The target is Activator of Hsp90 ATPase homologue 1/2-like C-terminal domain-containing protein from Corynebacterium callunae: MPSEFSTSTFGFIARPPADVYEAIANPEQLSRYFTTGGARGRLISGDTVTWDFADFPGAFPVQVVQATEAEKIELLWGEEGDLHTVTFEFAPIDEKTRTKLTITESLAGIWHQPA

The starting binder is a nanobody, numbered sequentially along its chain: QVQLVESGGGSVQAGGSLRLSCAASGNTLRNYNLGWFRQAPGKEREGVAALRPIFGLQYYADSVKGRFTVSLDNAKNTVYLQMNSLKPEDTALYYCAATPAFRSGYALREESYDYWGQGTQVTVSA

The two are predicted to dock like this:
């Protein structure tokens, strides 16, 4: 993969990995800071959830490839036929009292098939 | 509808620095995918840097990686391109671009962006 199709960022959060994971996986928490039009469905491996942003018409589907408690979330993000892989990785620090959250987006030539 | 206005262009010697600004009116840029593009004389317009604020992700062309940094100031609704260690090859008209956050597409491809500024000239002398 050329680097123009992938990028990542990380941050340090003074909360245990389970708490940071929950803030993303739980639609009630996610809707407080991210999906300003709401979110439907907990992030569970194999499910498709719905995210909504108040500034944009309509909700859009997000496919959950992997959701491993306190460790990793992998999503297919974007429009059908042009999907991006977005990965959240939760690394424990200081006896699990803090988290290194890494977010990676890659543009893969993966063809999405309907379920 | 968002309107974009670039500023901060100018002339500098090689090795110098400039910071470009792109101020927006109408809509909050946090809800947009943001890109910086440039076009040198006789060349196609190319993607330089991009920011997806919704995930906090940044993209850079290989030619500028390590020298340029894209950022967003939410309070000023302004996206910046910090350009350090400038080279004559960076001479170009620089454009700011935006598209709604839910739109997909490659971050450094101009076809992914709906809204464009008028451009600001950067000239780097040897």
């Amino acid at each position: 993969m050329p680097s123009e199709f992938s990028t990542s960022t990380f941050g340090f959060i003074a909360r245990p990995p389970a708490d940071v994971y929950e803030a993303i996986a739980n639609p009630e928490q996610l809707s407080r800071y991210f999906t300003t039009g709401g979110a439907r469905g907990r992030l569970i491996s194999g499910d498709t959830v719905t995210w909504d942003f108040a500034d944009f018409p309509g909700a859009f589907p997000v496919q959950v490839v992997q959701a491993t408690e306190a460790e990793k979330i992998e999503l297919l993000w974007g429009e059908e036929g042009d999907l991006h892989t977005v990965t959240f990785e939760f690394a424990p620090i200081d006896e699990k009292t803090r988290t290194k959250l890494t977010i990676t987006e890659s543009l893969a030539g993966i063809w999405h098939q309907p379920a | 509808q968002v309107q974009l206005v670039e500023s901060g262009g100018g002339s500098v010697q090689a090795g110098g620095s400039l910071r470009l600004s792109c101020a927006a009116s109408g809509n909050t840029l946090r809800n947009y995918n943001l890109g910086w593009f440039r076009q040198a004389p006789g060349k196609e317009r190319e993607g330089v840097a991009a920011l997806r604020p919704i995930f906090g992700l940044q993209y850079y062309a290989d030619s500028v990686k390590g020298r340029f940094t894209v950022s967003l100031d939410n309070a000023k609704n302004t996206v910046y391109l910090q350009m350090n260690s400038l080279k004559p090859e960076d001479t170009a008209l620089y454009y700011c671009a935006a598209t709604p956050a839910f739109r997909s597409g490659y971050a450094l491809r101009e076809e992914s962006y709906d809204y464009w500024g008028q451009g600001t000239q950067v000239t780097v002398s040897a």

The site combines a hydrophobic patch, including target Phe34, Trp77, Val86 and Phe88, with the acidic target residues Asp55, Glu79, Asp82 and Glu105. The nanobody's CDR2 loop covers the patch and the target strand around Thr7. CDR1 meets target Asp55, while CDR3 reaches target Phe56 and the loop carrying Glu79. All structures and binding outcomes here are computed predictions, not laboratory measurements.

In the variant combining R52D, S104T and G105D, predicted recognition of the target is poorer. Binder Arg52 originally forms a salt bridge with target Glu105, while binder Ser104 and Gly105 hydrogen-bond to target Asp82. The variant cannot be placed reliably. Its new carboxylates may be repelled by these acidic partners, though no mutation is isolated. The starting sequence remains the working design.

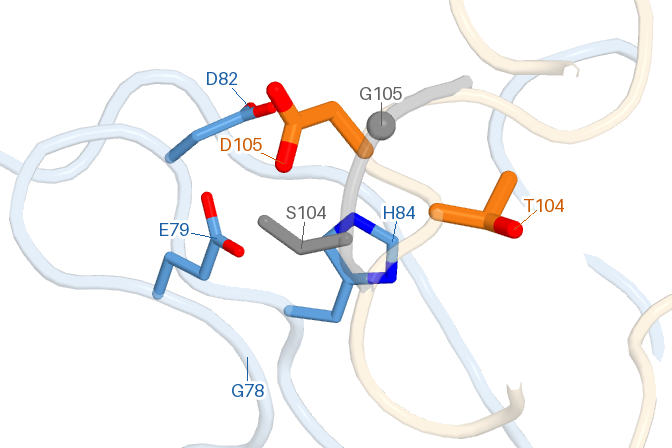
S104T and G105D laid onto the earlier pose near target Glu79, Asp82 and His84, with old side chains gray, new ones orange and target residues blue. The close-ups each come from a single predicted structure, whose polar contacts are dashed; the text follows the consensus of the predictions, so the two can differ.

The short version for N31E: likely better binding. In CDR1, Asn31 hydrogen-bonds to target Asp55. Glu31 instead bonds to target Thr36 and the Asp55 backbone and lies against target Phe53 and Phe56. Binder Thr28 gains a backbone bond to target Asp55, while binder Gly105 loses one to target Asp82. The longer reach seems to outweigh having two negative charges close together, and N31E is carried forward.

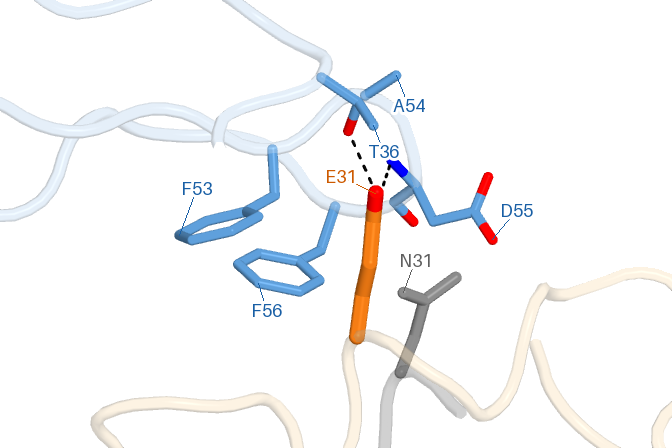
N31E beside target Thr36, Phe53, Asp55 and Phe56.

Following S104K, predicted binding is reduced. Ser104 in CDR3 sits against target Glu79 and Asp82, bonding to the Glu79 backbone. Lysine looks complementary in charge, but the variant has no dependable pose, perhaps because a long side chain lacks room here. Serine stays.

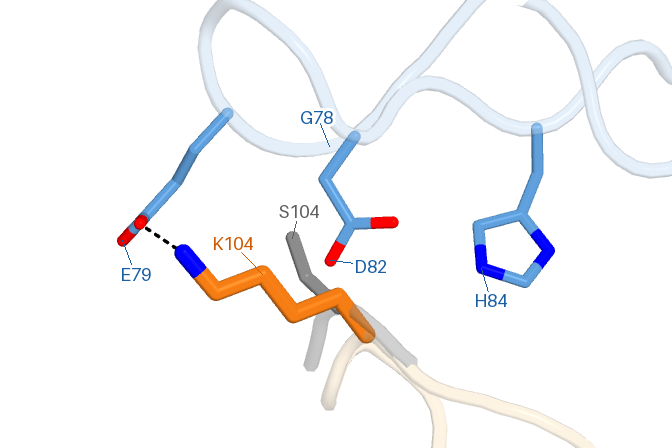
S104K near target Glu79, Asp82 and His84.

F102W yields a binder expected to grip the target less firmly than the working design. Phe102 in CDR3 nestles among target Trp51, Phe53, Phe60 and Trp77. A larger indole ring may crowd this aromatic cluster, although its placement is uncertain. The mutation is dropped.

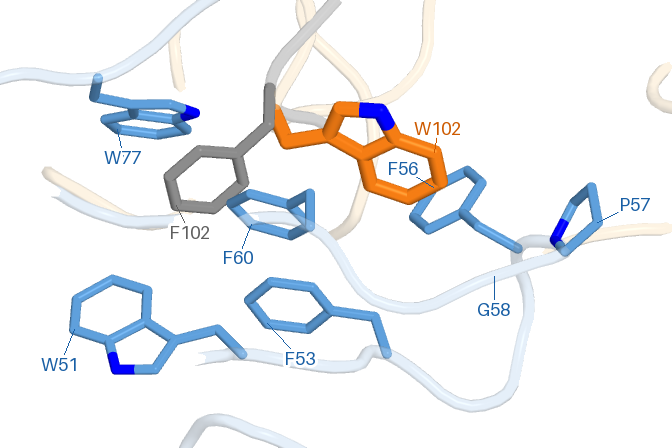
F102W among target Trp51, Phe53, Phe60 and Trp77.

With R30W, Q58L and Y59I, affinity is estimated to be far lower than that of the working design. Binder Arg30 bonds to the backbone of target Tyr33, the binder's Gln58 backbone to target Thr7, and binder Tyr59 to target Glu105. No reliable pose emerges. Losing polar side chains may be costly, but the effects cannot be separated, and none of the mutations is kept.

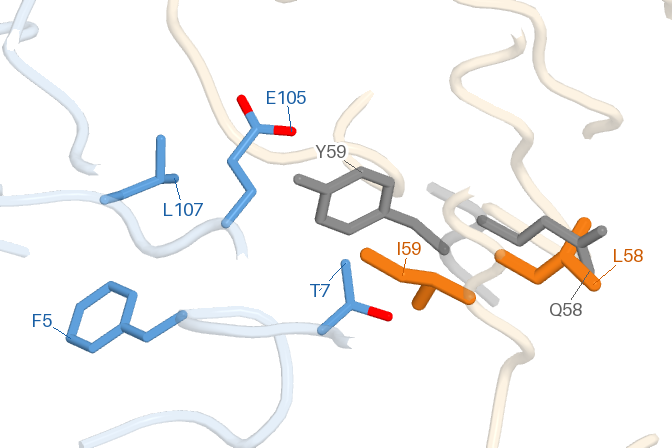
Y59I and Q58L near target Phe5, Thr7 and Glu105.

In the F55V variant, modelled recognition is far poorer. Phe55 in CDR2 rests against target Phe34, Trp51, Trp77, Val86 and Phe88. The variant's binding mode is unresolved, but valine is probably too short to span that hydrophobic surface. Phe55 stays.

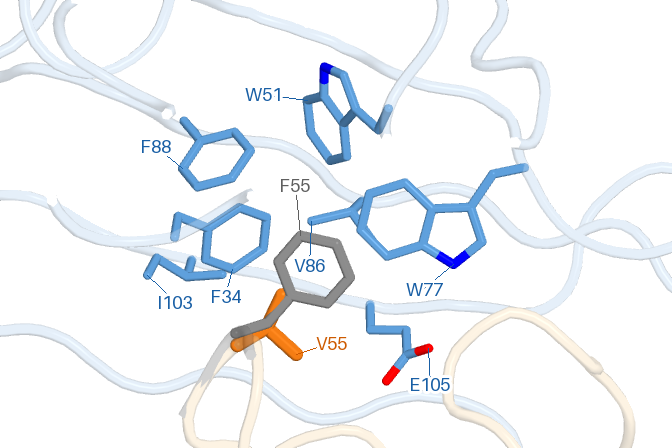
F55V among target Phe34, Trp77, Val86 and Phe88.

The short version for F55Y: likely much worse binding. Tyrosine preserves the ring but adds a hydroxyl, which may lack room or a hydrogen-bonding partner in the same patch. That remains an inference, with no trustworthy pose to inspect. The working design is unchanged.

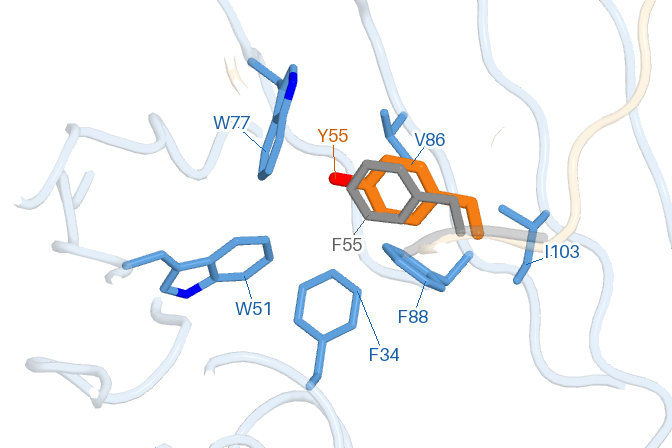
F55Y among target Phe34, Trp77, Val86 and Phe88.

Following G105R, predicted binding is enhanced. Gly105 in CDR3 offers a backbone bond to target His84, whereas arginine forms a salt bridge with target Glu79. Binder Arg103 also pairs with that glutamate, and binder Ile54 and Ser104 gain contact with target Trp77, although the serine loses its bond to the target Glu79 backbone. Positive charge here plausibly suits the acidic loop. G105R joins N31E in the working design.

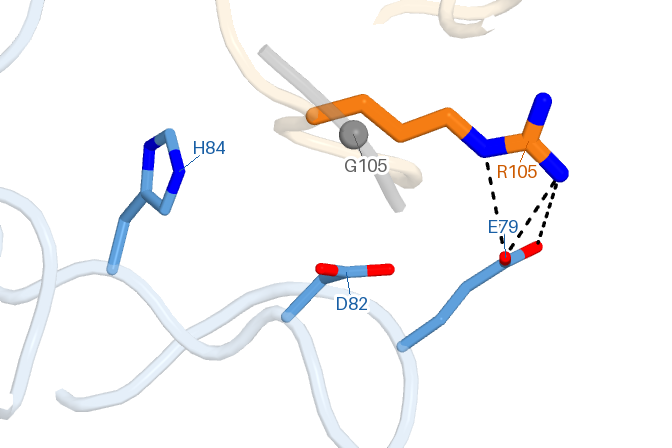
G105R beside target Glu79, Asp82 and His84.

Combining F55V, G56F and F102L yields a binder expected to grip far less firmly. Binder Gly56 only grazes target Thr9, and binder Phe102 now lies against target Phe56 and Phe60. The variant has no convincing pose and is discarded. F55V was very damaging alone and could account for the loss, so little is learned about the other mutations.

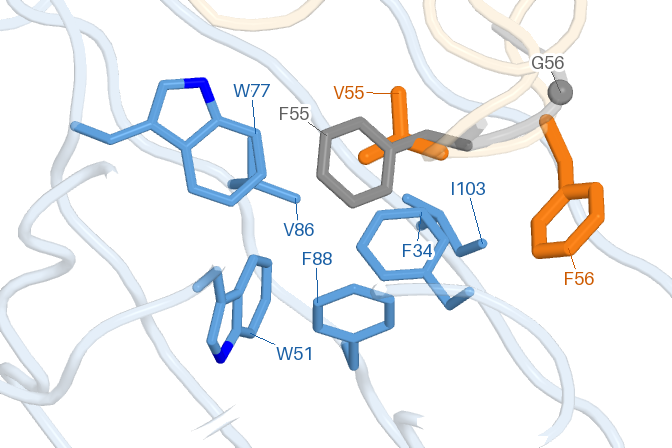
F55V and G56F near target Phe34, Trp77 and Ile103.

The A101V variant's affinity is estimated to be close to that of the working design. Ala101 in CDR3 just brushes target Trp77, while valine packs against both it and target Phe56. Binder Ser104 loses its packing against that tryptophan, which may offset the gain. Alanine is retained.

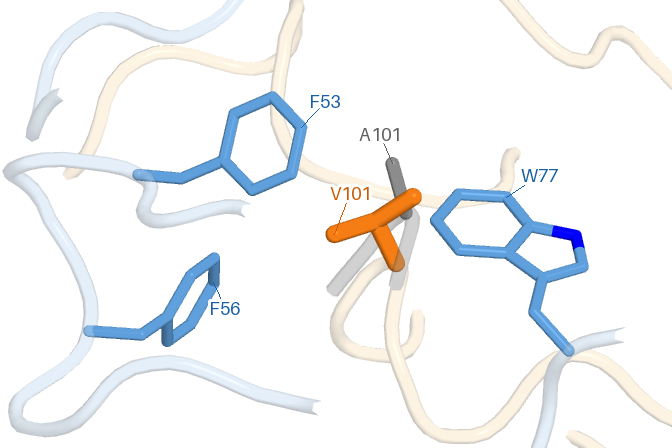
A101V beside target Phe53, Phe56 and Trp77.

In the F55L variant, predicted recognition is far poorer. Leucine keeps contact with target Trp77 and Val86 but misses Phe34 and Phe88. Binder Ile54 also leaves target Trp77, and binder Arg103 loses its salt bridge. Hydrophobicity alone apparently cannot replace a broad, flat ring, so Phe55 stays.

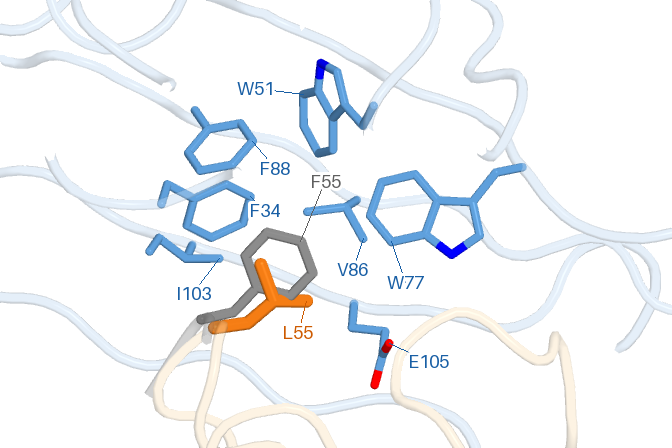
F55L among target Phe34, Trp77, Val86 and Phe88.

The short version for I54L, S104A and R105Y: likely worse binding. Binder Leu54 trades target Trp77 for Phe53. Alanine gives up the side-chain hydrogen bonds that binder Ser104 now makes to target Trp77, His84 and Glu105. Binder Tyr105 settles against target His84, and the salt bridges to target Glu79 disappear. Any of these changes could contribute, and the set is rejected.

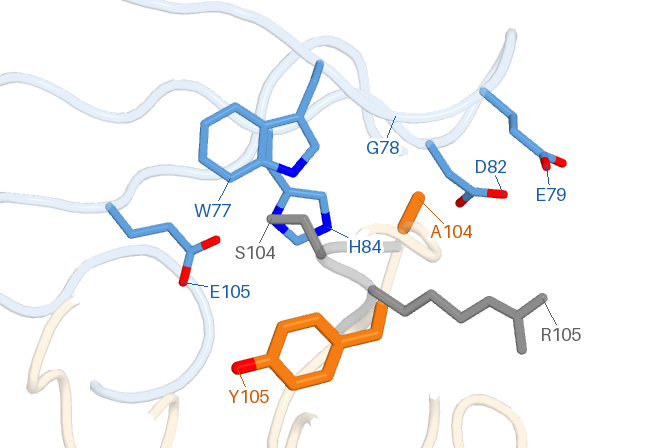
S104A and R105Y near target Trp77, Glu79, Asp82 and His84.

Following L57Y, computed binding is sharply reduced. Leu57 in CDR2 fits against target Thr7, Ser8, Thr9, Ile103 and Glu105. The variant cannot be positioned with confidence, but a rigid ring may be too bulky for this spot on the target's strands. Leucine stays.

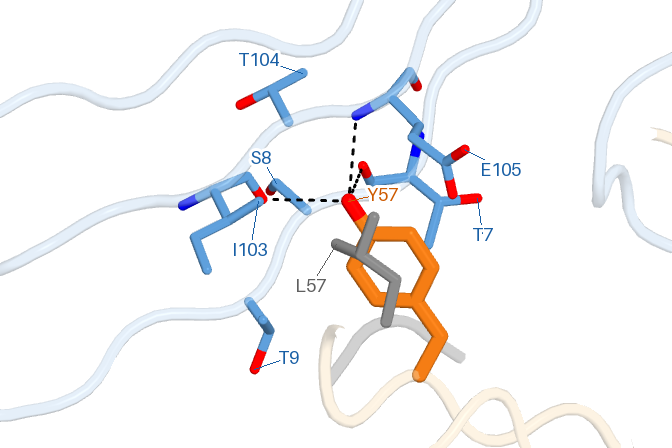
L57Y beside target Thr7, Ser8, Thr9, Ile103 and Glu105.

Together, F55W, Y59H and S104N yield a binder predicted to grip far less firmly. Binder Trp55 adds contact with target Trp51 and Ile103, but binder Leu57 loses that isoleucine. Binder His59 lacks tyrosine's bond to target Glu105, binder Asn104 bonds to the target backbone at Trp77 and Asp82, and binder Arg105 loses its salt bridge. Extra contact at one position can come with losses elsewhere. None of these mutations is kept.

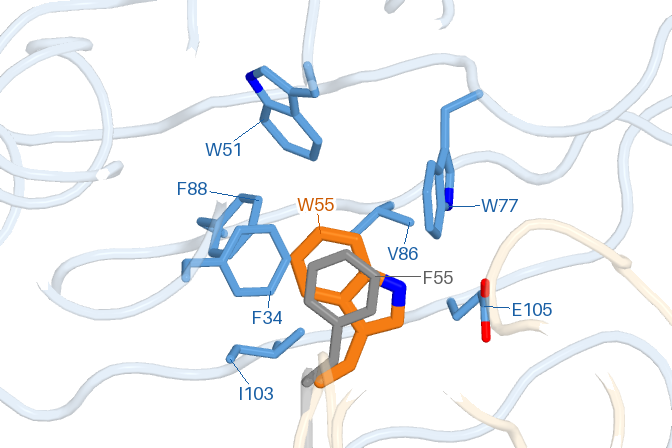
F55W among target Phe34, Trp51, Trp77 and Ile103.

The E31N variant's affinity is estimated to be lower than that of the working design. This reversion restores a bond to target Asp55 and removes the like-charge pairing, but gives up target Thr36 and Phe53. It supports the idea that reach matters more than repulsion here, and binder Glu31 stays.

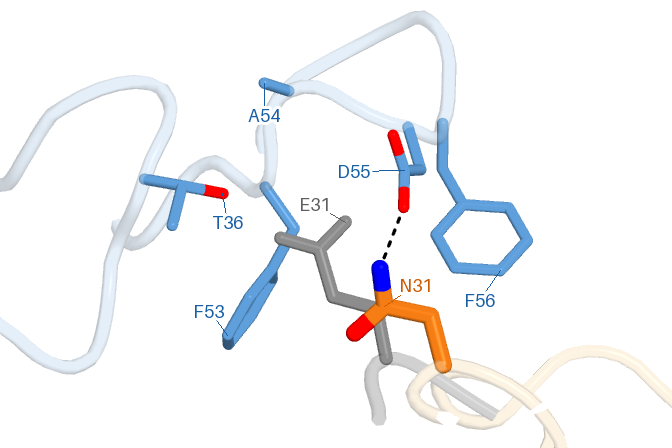
E31N beside target Thr36, Phe53, Asp55 and Phe56.

In the variant with A101V, R103K and S104A, predicted recognition is better. Binder Val101 contacts target Phe53, Phe56 and Trp77 and makes a backbone bond to the tryptophan. Binder Lys103 touches target Glu79 without arginine's salt bridge. Binder Ala104 loses serine's side-chain bonds but remains against target Trp77 and His84. Since A101V alone changed little, the gain seems to need at least one companion mutation, perhaps letting CDR3 settle against the aromatics. All three are carried forward.

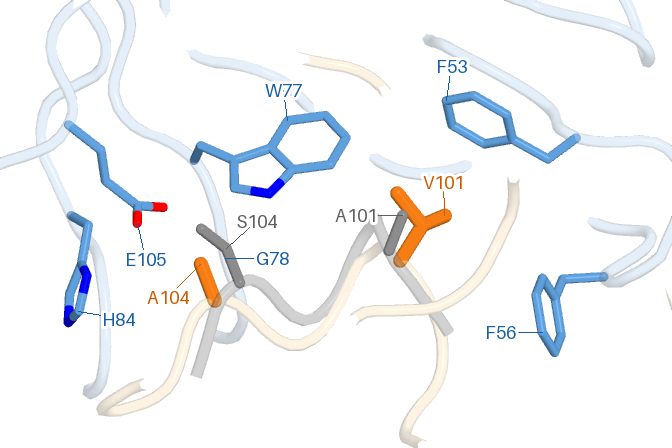
S104A and A101V near target Phe53, Phe56, Trp77 and His84.

The short version for Y106I: likely better binding. Both side chains at this CDR3 position lie against target Phe5 and Leu107, and binder Ala104 loses a backbone bond to target His84, so the contacts do not explain the gain. A compact nonpolar residue may simply fit better. Y106I enters the working design.

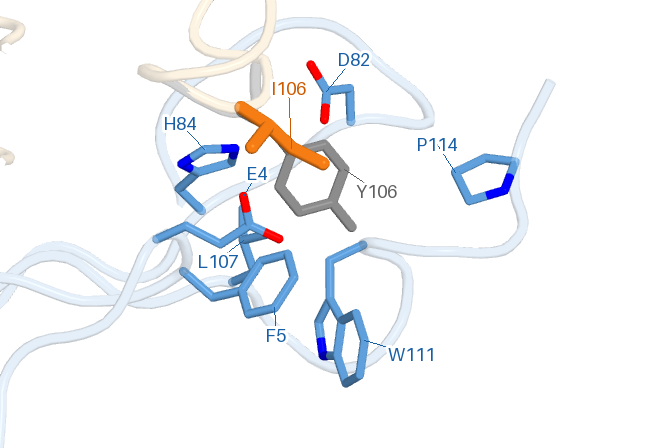
Y106I beside target Phe5, His84 and Leu107.

Combining R52E, L57Q and F102W yields a binder expected to grip far less firmly. R52E reverses the charge facing target Glu105, L57Q puts a polar group where leucine meets target Ile103, and F102W was already unfavorable alone. With no credible pose, the loss cannot be apportioned. The variant is set aside.

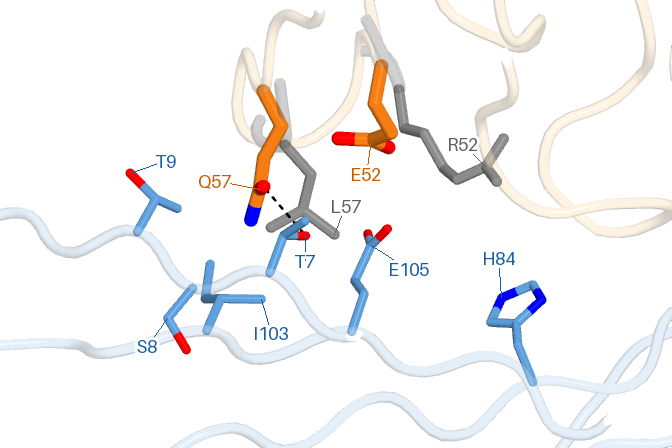
L57Q and R52E near target Thr7, Ile103 and Glu105.

The best design overall carries N31E, A101V, R103K, S104A, G105R and Y106I. It has a confidently modelled interface and is predicted to bind far better than the start: QVQLVESGGGSVQAGGSLRLSCAASGNTLREYNLGWFRQAPGKEREGVAALRPIFGLQYYADSVKGRFTVSLDNAKNTVYLQMNSLKPEDTALYYCAATPVFKARIALREESYDYWGQGTQVTVSA

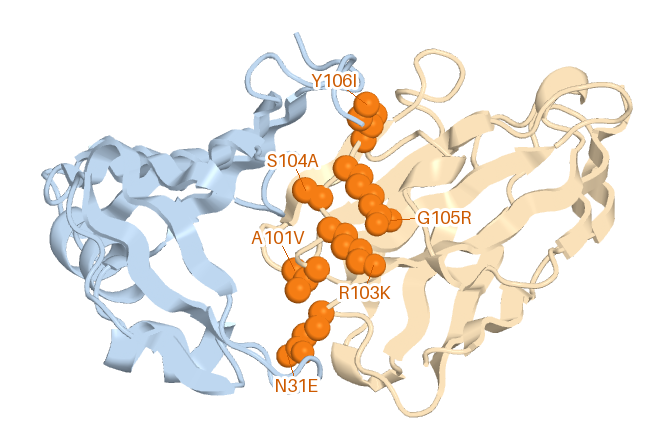
The final complex, with the target pale blue, the binder pale orange and side chains that differ from the start as orange spheres.

Against this target, the predictions favor keeping the CDR2 core. Binder position 55 wants phenylalanine on the hydrophobic patch, and position 57 suits leucine against the strands. Binder Arg52 and Tyr59 engage target Glu105, though they were changed only alongside other positions. In CDR1, glutamate at 31 is favored for its apparent reach to target Thr36 and Phe53.

In CDR3, the predictions favor Phe102 against target Phe56 and Phe60, Ile106 against target Phe5 and Leu107, and binder Val101, Lys103 and Ala104 as a set. They also favor binder Arg105 by the acidic loop. In the final model it makes backbone bonds to target Asp82 and His84 and no longer pairs with Glu79, so its benefit may not rest on a fixed salt bridge.

The predictions disfavor smaller or hydroxyl-bearing side chains at binder position 55, tyrosine at 57, tryptophan at 102 and lysine at 104. More tentatively, because the evidence comes from combined mutations, they argue against acidic residues at binder positions 52 and 105.